Scientist: I have an 84-residue minibinder modelled against a bacterial YcfA family protein, and I want to know which substitutions help it. How does the starting design sit?
Target sequence: MSKWTATKAKYVLAALLQIGWNIKRQSGSHRILSRSNWPDYVFAFHDNEEIGPRMLARIAKHTGLRPEDL
Starting binder: SKDAFINFAKQFVQKFVPDKEEGKEFIKLLEESDEDQLKVLMKQIMEQYIEKAREKAEEDGGELEKEALKKMEKFLAAFLKLAQ

This is the structural model for those sequences.
Amino acid sequence: MSKWTATKAKYVLAALLQIGWNIKRQSGSHRILSRSNWPDYVFAFHDNEEIGPRMLARIAKHTGLRPEDL
Amino acid sequence: SKDAFINFAKQFVQKFVPDKEEGKEFIKLLEESDEDQLKVLMKQIMEQYIEKAREKAEEDGGELEKEALKKMEKFLAAFLKLAQ
């Protein structure tokens, strides 16, 4: 059973980049991410903000992120 | 119009985004976008703020957090009708 563990936004962002997302546009903590064949996704978290399991699951739904990628 | 959507976003920021620099970042991103992209970005960003607020309301359970969440959801609903 896969489970999400609270993770700092900077590590979540790094994992998203690793699985193929790119930063298309950025205004401070507001980043528009893009990936081929995926709709753009807005990642609006400060680097040291903790992202909890429920939010991680929602991010996963829009991005393809898996617990193993963290 | 784009100006109308920007003014709507400024109201959202004023009510629900206490960090002034974070609010300016949001508005700047929208101002740099055309109207069609701006509507998509507004929806996505507002939804993300709502999801953050929902998580906080579920953790803390305070009435203020729950009221703020309801107000944010009302703002999003109003935006979606305006953007139709």

Colleague: It lays two helices against the target. In helix 2, the binder's Glu25 and Leu29 line up along target strand residues Arg25 to Ile32, with Phe26 against His30 and Glu22 hydrogen-bonded to His46. In helix 3, Leu41 and Ile45 cover Ile32, His30 and Val42. Further along, Lys52 pairs with target Glu49, and Glu58 with target Arg54. Nobody has measured any of this: the structures and the verdicts on binding are all computed.

Scientist: That design is the template, then. I'd be much obliged if you could tell me whether Leu41 to Gln with Gln44 to Arg improves the affinity of this binder for the target.

Colleague: No, predicted affinity drops, and the template stays. Leu41 rests on the target's Ile32 and Val42, while Gln44 touches Val42 and hydrogen-bonds to the backbone of Asp40. The mutant's model is too uncertain to show what replaces those contacts. Polar glutamine is probably a poor match for the greasy Ile32 and Val42, though the pair can't be separated.

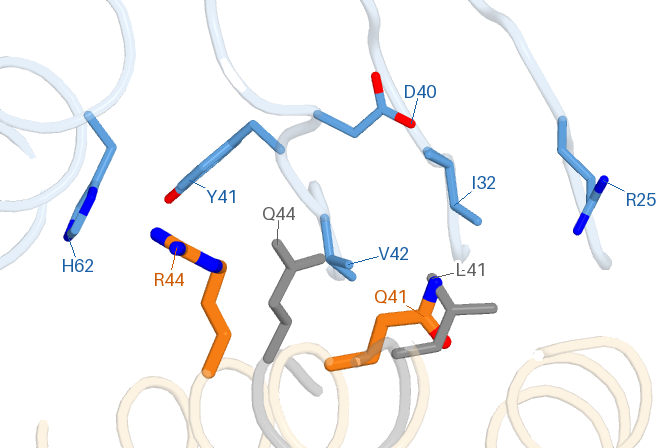
Leu41 to Gln and Gln44 to Arg, near target Ile32, Asp40 and Val42; old side chains are gray, new ones orange and target residues blue. Dashes in these pictures mark polar contacts in a single prediction; only those that persist from model to model count as bonds in the text.

Scientist: In the computational model, does Gln48 to Thr with Glu51 to Trp tighten or loosen the complex with the target?

Colleague: It tightens the modelled complex, so this mutant becomes the template. Gln48 gives up hydrogen bonds to target Tyr41 and to the backbone of Val42 and Ala44; Thr48 keeps only the contact with Phe45. Residue 51 lies against Met55 and Arg58 before and after. A large aromatic ring plausibly covers those two better than glutamate does, but the substitutions came together.

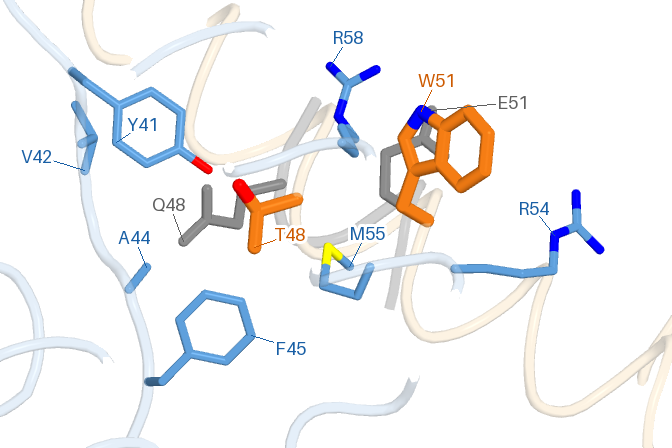
Gln48 to Thr and Glu51 to Trp, near target Phe45, Met55 and Arg58.

Scientist: Were the binder to carry Phe26 to Gln and Ser33 to Asp, how would it fare against the target relative to the template?

Colleague: Likely worse, by prediction, so the template is kept. Oddly, both sites look well served. Gln26 still touches the target's His30 and adds a hydrogen bond to it, and Asp33 swaps a hydrogen bond with Arg25 for a salt bridge. Elsewhere, Glu25 loses its side-chain hydrogen bonds to Ser29. The contacts don't settle the matter; losing the aromatic ring beside His30 may be part of the cost.

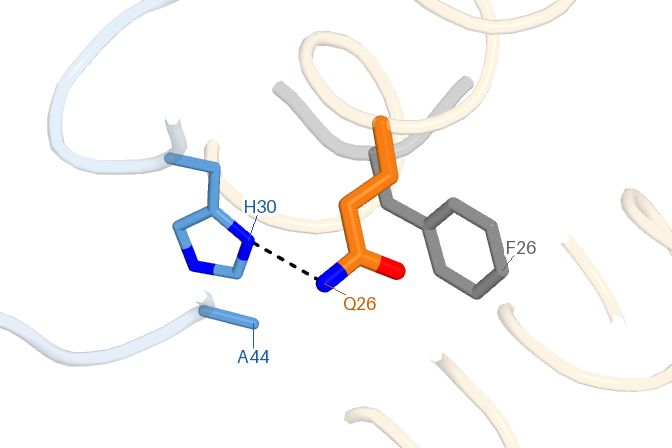
Phe26 to Gln, near target His30 and Ala44.

Scientist: I'm planning to introduce Trp51 to Glu and Lys52 to Tyr. What happens to binding?

Colleague: Predicted binding decreases sharply, and the template stands. Trp51 covers target Met55 and Arg58. Lys52 forms a salt bridge with Glu49, hydrogen-bonds to the backbone of Ala44 and lies along Phe45. None of the replacement contacts can be read with confidence. Tyrosine carries no positive charge to pair with Glu49, which probably hurts, though restoring Glu51 may also contribute.

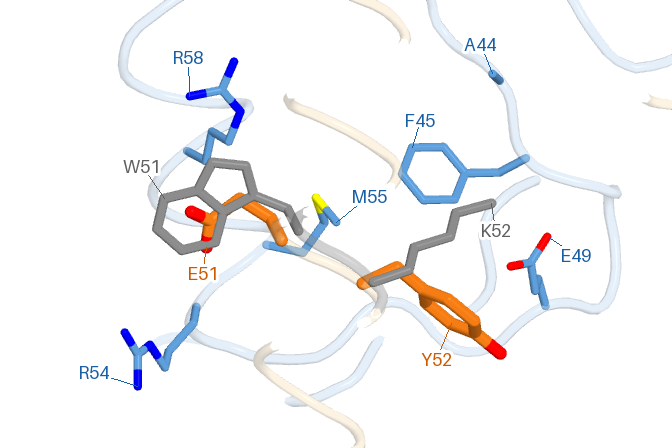
Trp51 to Glu and Lys52 to Tyr, near target Phe45, Glu49, Met55 and Arg58.

Scientist: I'd be much obliged if you could tell me whether Gln37 to Lys with Thr48 to Gln improves the affinity of this binder for the target.

Colleague: No, predicted affinity drops, and the template is unchanged. Gln37 only grazes the target's Ile32 and Asp40, and Lys37 finds no lasting partner. Gln48 keeps the contact with Phe45 and regains hydrogen bonds to the backbone of Val42 and Ala44. On contacts alone that looks like a gain, so they don't explain the drop.

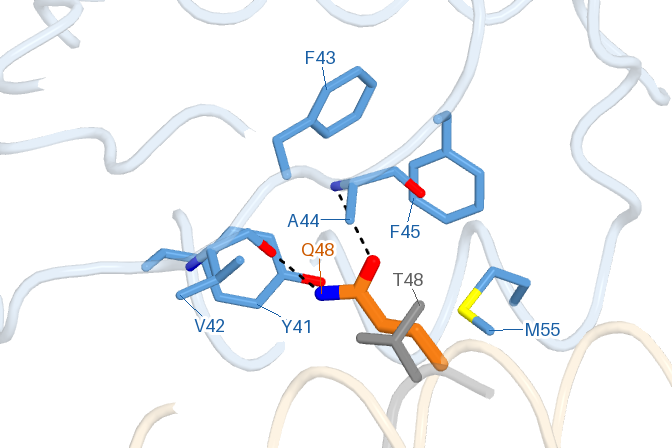
Thr48 to Gln, near target Val42, Ala44 and Phe45.

Scientist: In the computational model, does Glu25 to Tyr with Glu32 to Arg tighten or loosen the complex?

Colleague: It loosens the modelled complex severely, so the template stays. Glu25 touches target Ser27 and Gly28, hydrogen-bonds through its own backbone to Ser27, and reaches Ser29 with its side chain. Glu32 forms a salt bridge with Arg25, plus a hydrogen bond from its backbone. The mutant's contacts are too uncertain to describe. Arginine at 32 would put positive charge near Arg25, a likely source of repulsion.

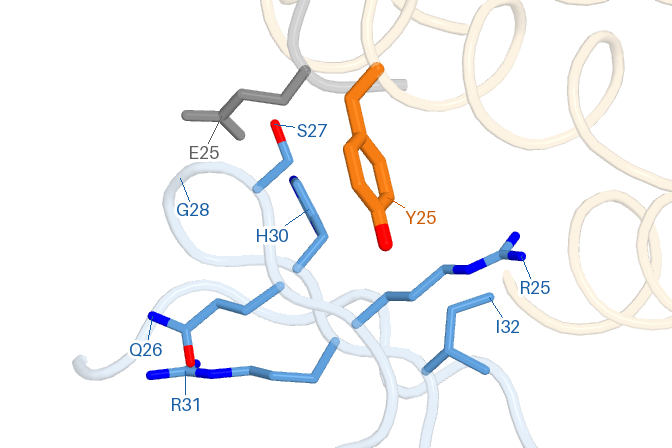
Glu25 to Tyr, near target Ser27, Gly28 and His30.

Scientist: Were the binder to carry Lys52 to Met and Glu55 to Asn, how would it fare relative to the template?

Colleague: Likely far worse, according to the predictions; the template holds. Lys52 has the same three partners as before: target Glu49, the backbone of Ala44, and Phe45. Glu55 makes only light contact around Gly52 to Met55. The new side chains have no reliable placement. Methionine is uncharged and can't form a salt bridge with Glu49, which is the likelier problem, though Asn55 isn't ruled out.

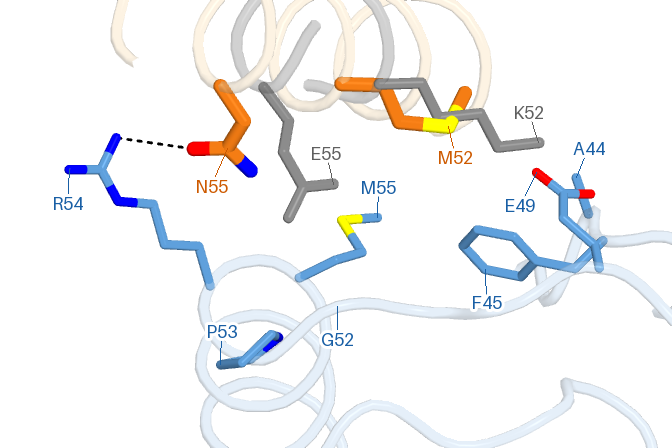
Lys52 to Met and Glu55 to Asn, near target Phe45, Glu49 and Arg54.

Scientist: I'm planning to introduce Leu29 to Glu and Glu47 to Lys. What happens to binding?

Colleague: Predicted binding decreases by a wide margin, and the template remains. Leu29 lies against the target's Arg25, Ser27 and Ile32, and its backbone hydrogen-bonds to Arg25. Glu47 forms a salt bridge with Arg58. What the mutant does instead is unclear from its model. Lysine at 47 would turn attraction to Arg58 into repulsion, a probable cost, but Glu29 could matter as well.

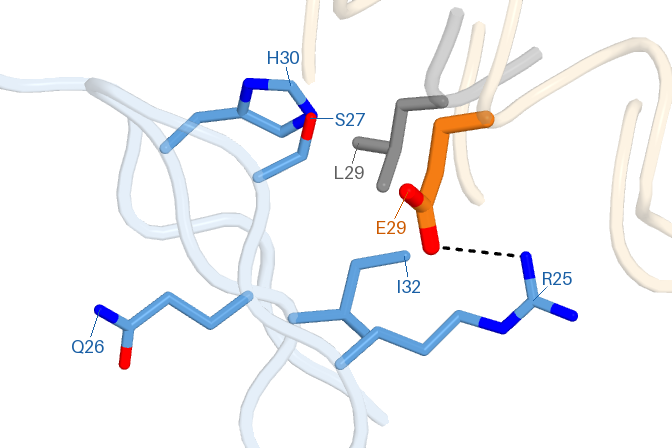
Leu29 to Glu, near target Arg25, Ser27 and Ile32.

Scientist: I'd be much obliged if you could tell me whether Glu25 to Ser with Tyr49 to Gln improves the affinity of this binder for the target.

Colleague: No, predicted affinity is steady, so the template isn't replaced. Ser25 keeps the backbone hydrogen bond to target Ser27. Its side chain loses Ser29 but hydrogen-bonds around Ser27, Gly28 and His30. Tyr49 had a hydrogen bond to His30; Gln49 has no stable contact, and Phe26 drifts off His30 too. Perhaps serine's new hydrogen bonds offset those losses.

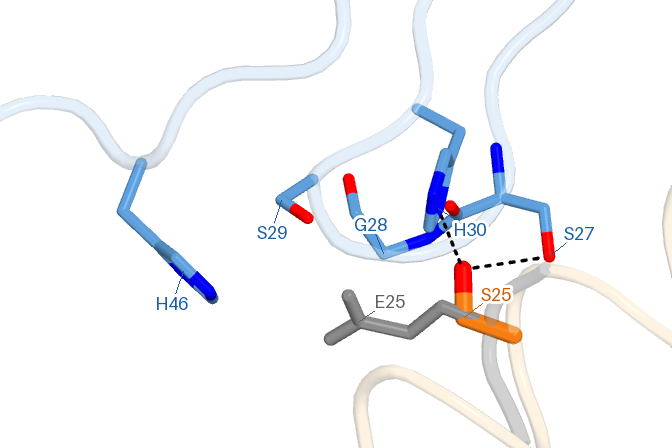
Glu25 to Ser, near target Ser27, Gly28, Ser29 and His30.

Scientist: In the computational model, does Leu29 to Glu with Leu41 to Phe tighten or loosen the complex?

Colleague: It loosens the modelled complex, and the template stays put. Glu29 still touches target Arg25 and Ile32 and gains a salt bridge with Arg25, but its backbone hydrogen bond there goes. Phe41 spreads from Ile32 onto Asp40 and Val42. Meanwhile Glu25 loses its backbone hydrogen bond to Ser27, and Ser33 its hydrogen bond to Arg25. Since contacts around 41 grow, the cost may lie nearer 29, where a charge replaces a greasy side chain beside Ile32.

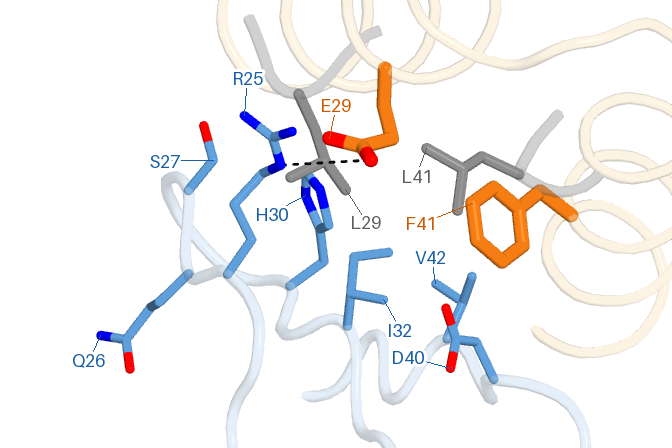
Leu29 to Glu and Leu41 to Phe, near target Arg25, Ile32, Asp40 and Val42.

Scientist: Were the binder to carry Glu22 to Asp and Glu32 to Asp, how would it fare relative to the template?

Colleague: Likely better, on the predictions, and this mutant becomes the new template. Asp22 keeps both the hydrogen bond and the contact with target His46. Asp32 keeps its backbone hydrogen bond to Arg25 but loses the salt bridge. Nearby, Glu25 now touches and hydrogen-bonds to His30, and Gln37 hydrogen-bonds to Arg25. Those added hydrogen bonds may account for the gain; which substitution brings them is unknown.

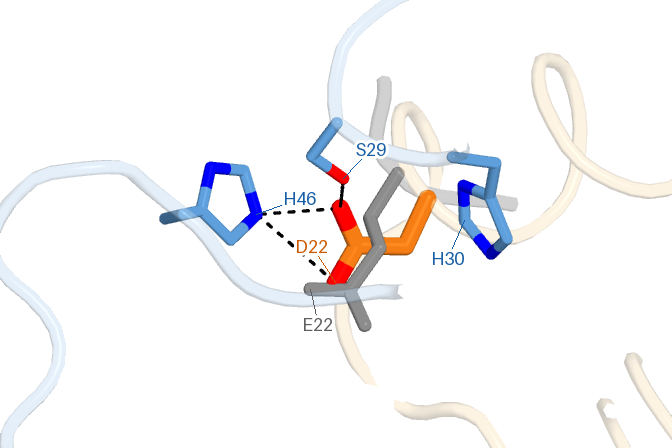
Glu22 to Asp, near target Ser29, His30 and His46.

Scientist: I'm planning to introduce Gln37 to Asp and Glu58 to Arg. What happens to binding?

Colleague: Predicted binding increases, and the template moves on to this mutant. The contacts don't explain why. Gln37 gives up its hydrogen bond to target Arg25, and Asp37 finds no steady partner. Glu58 had a salt bridge with the target's Arg54; Arg58 lies against that same residue with like charge, which should normally be unfavorable. Gln44 does pick up contact with Tyr41, but Asp32 loses its backbone hydrogen bond to Arg25.

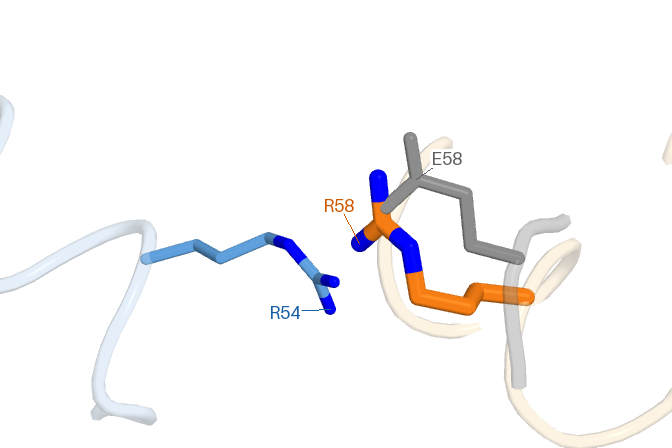
Glu58 to Arg, near target Arg54.

Scientist: I'd be much obliged if you could tell me whether Glu25 to Asp with the binder's own Arg54 to Tyr improves affinity for the target.

Colleague: No, predicted affinity drops, and the template is retained. Asp25 keeps its backbone hydrogen bond to target Ser27 and its contacts with Ser27, Gly28 and His30. It loses the side-chain hydrogen bonds to Ser29 and His30, probably because aspartate is shorter. Binder residue 54 has no steady target contact before or after, so its part is unclear.

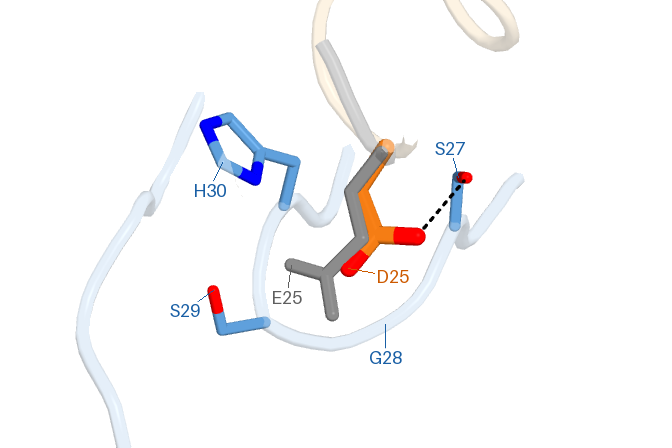
Glu25 to Asp, near target Ser27, Gly28, Ser29 and His30.

Scientist: In the computational model, does Leu41 to Tyr with Ile45 to Val tighten or loosen the complex?

Colleague: It tightens the modelled complex, and this mutant is the template from here. Leu41 touches only target Ile32. Tyr41 covers Ile32, Asp40 and Val42 and hydrogen-bonds to Lys24 and Asp40. Val45 stays against His30 and Val42, as isoleucine did. Tyrosine offers both an aromatic ring and a polar hydroxyl, which likely suits this mixed patch, although Val45 came along with it.

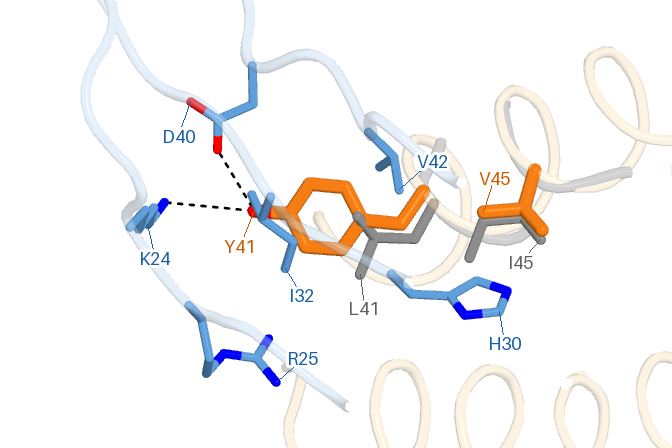
Leu41 to Tyr and Ile45 to Val, near target Lys24, Ile32, Asp40 and Val42.

Scientist: Were the binder to carry Glu25 to Pro and Gln44 to Val, how would it fare relative to the template?

Colleague: Likely far worse, as predicted, so the template stays. Pro25 retains the backbone hydrogen bond to target Ser27 and touches Ser27 and Gly28, but the side-chain hydrogen bonds to Ser29 and His30 vanish. Val44 still rests on Tyr41 and Val42, without glutamine's hydrogen bonds to the backbone of Asp40 and Val42. Neither new side chain can hydrogen-bond, a reasonable explanation for the fall.

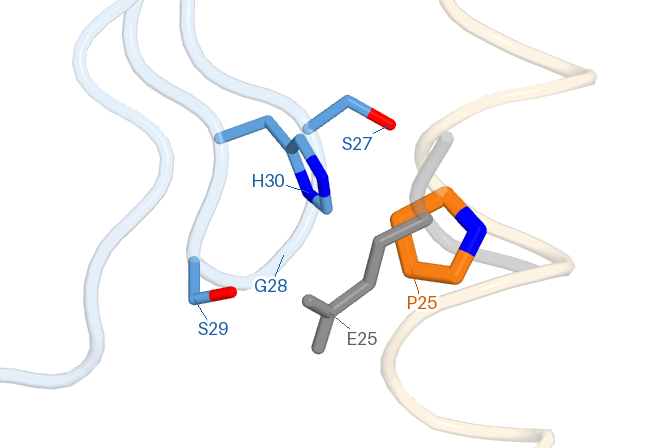
Glu25 to Pro, near target Ser27, Gly28, Ser29 and His30.

Scientist: I'm planning to introduce Asp22 to Glu and Tyr41 to Ala. What happens to binding?

Colleague: Predicted binding decreases, and the template is kept. Glu22 holds its hydrogen bond to target His46 but loses the closer contact. Ala41 barely reaches Ile32 and Val42 and has nothing for Lys24 or Asp40. Glu25 also lets go of His30. Alanine is probably too small to fill tyrosine's place, though reverting position 22 may add to the loss.

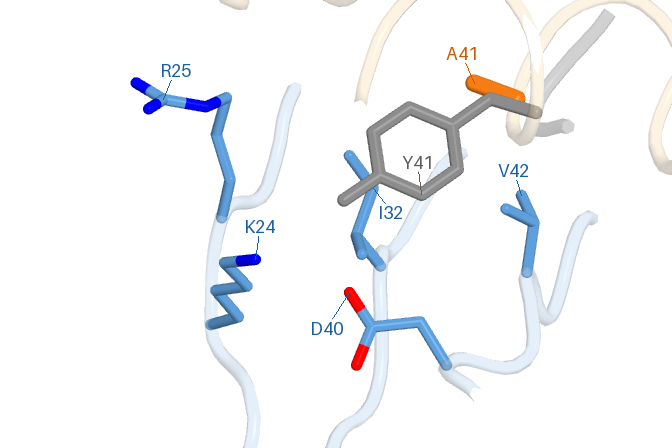
Tyr41 to Ala, near target Lys24, Ile32, Asp40 and Val42.

Scientist: I'd be much obliged if you could tell me whether Leu29 to Ile with Asp32 to Gln improves the affinity of this binder for the target.

Colleague: No, predicted affinity drops, leaving the template in place. Ile29 actually touches more of the target, adding Arg25 and His30 to Ser27 and Ile32, but its backbone hydrogen bond to Arg25 is gone. Gln32 gains one there. Around them, Glu25 loses its backbone hydrogen bond to Ser27 and its hydrogen bond to His30, and Tyr49 loses His30 as well. Those lost hydrogen bonds may outweigh the extra contact.

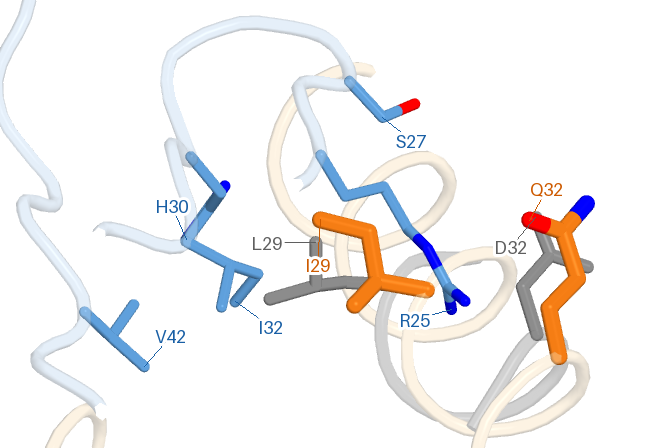
Leu29 to Ile and Asp32 to Gln, near target Arg25, Ser27, His30 and Ile32.

Scientist: In the computational model, does Glu47 to Leu with Lys52 to Trp tighten or loosen the complex?

Colleague: It loosens the modelled complex drastically, and the template survives. Glu47 touches target Arg58 and forms a salt bridge with it; Leu47 has no steady contact. Trp52 leans on Glu49 but loses Phe45, the backbone of Ala44 and the salt bridge. Two charge pairs disappear at once, which probably explains much of the damage.

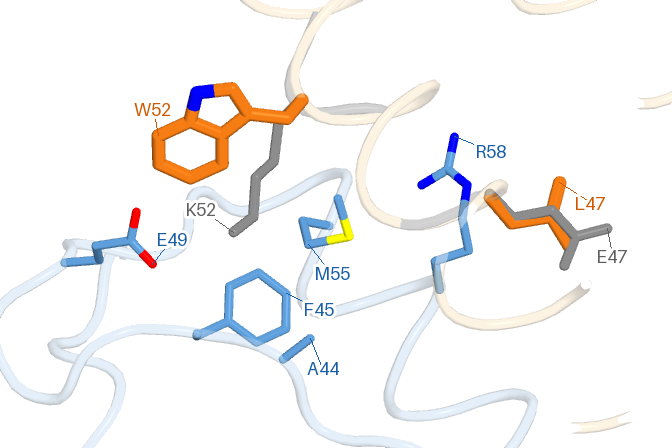
Glu47 to Leu and Lys52 to Trp, near target Phe45, Glu49 and Arg58.

Scientist: Were the binder to carry Tyr41 to Phe and Gln44 to Arg, how would it fare relative to the template?

Colleague: Likely far worse, by the model's reckoning, so the template is unchanged. Phe41 still covers target Ile32 and Val42 but loses Asp40 and the hydrogen bonds to Lys24 and Asp40. Arg44 rests on Tyr41 and Val42 without glutamine's hydrogen bonds to the backbone of Asp40 and Val42. Phenylalanine has no hydroxyl, so part of the loss plausibly starts there; Arg44 could account for the rest.

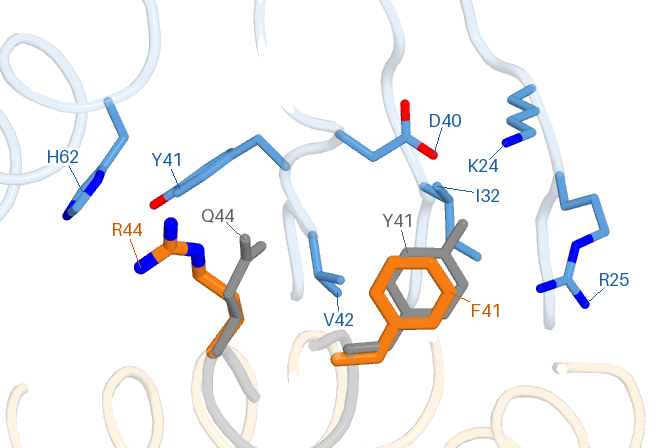
Tyr41 to Phe and Gln44 to Arg, near target Lys24, Asp40, Tyr41 and Val42.

Scientist: So which design comes out on top overall?

Colleague: The mutant that brought in Tyr41 and Val45, on top of Asp22, Asp32, Asp37, Thr48, Trp51 and Arg58. It is predicted to bind far better than the starting design.
Best design: SKDAFINFAKQFVQKFVPDKEDGKEFIKLLEDSDEDDLKVYMKQVMETYIWKAREKAREDGGELEKEALKKMEKFLAAFLKLAQ

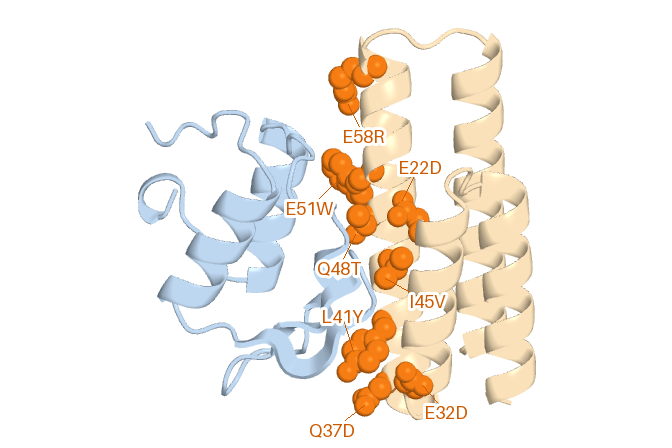
The whole final complex, target pale blue and binder pale orange, with side chains that differ from the start as orange spheres.

Scientist: What does this target want from a binder, then?

Colleague: The predictions favor a positive charge at binder position 52, facing target Glu49. Tyrosine, methionine and tryptophan there all came with large predicted losses, each alongside another substitution. They also favor an acid at 47 for Arg58; lysine and leucine fared badly, again in company.

At 41, favor tyrosine, which combines a ring for Ile32 and Val42 with a hydroxyl near Lys24 and Asp40. Avoid shrinking it to alanine, and be wary of phenylalanine. Keep glutamine at 44, where it hydrogen-bonds to the target's backbone; arginine and valine appeared only in weaker mutants. A modest greasy residue suits 45, against His30 and Val42.

On helix 2, keep leucine at 29 and glutamate at 25, which reaches Ser29 and His30. Serine at 25 came out level in its pair, so that site has some tolerance, but tyrosine, aspartate and proline all came with losses. Phenylalanine at 26 looks worth keeping beside His30. A short acid works at 22 near His46 and at 32 near Arg25, where arginine is best avoided.

Tryptophan at 51 looks favorable over Met55 and Arg58. Hold the lessons at 37, 48 and 58 loosely: Asp37, Thr48 and Arg58 sit in the best design, yet their contacts don't show why. Nearly every substitution was tried in a pair, so these are leanings, not proofs.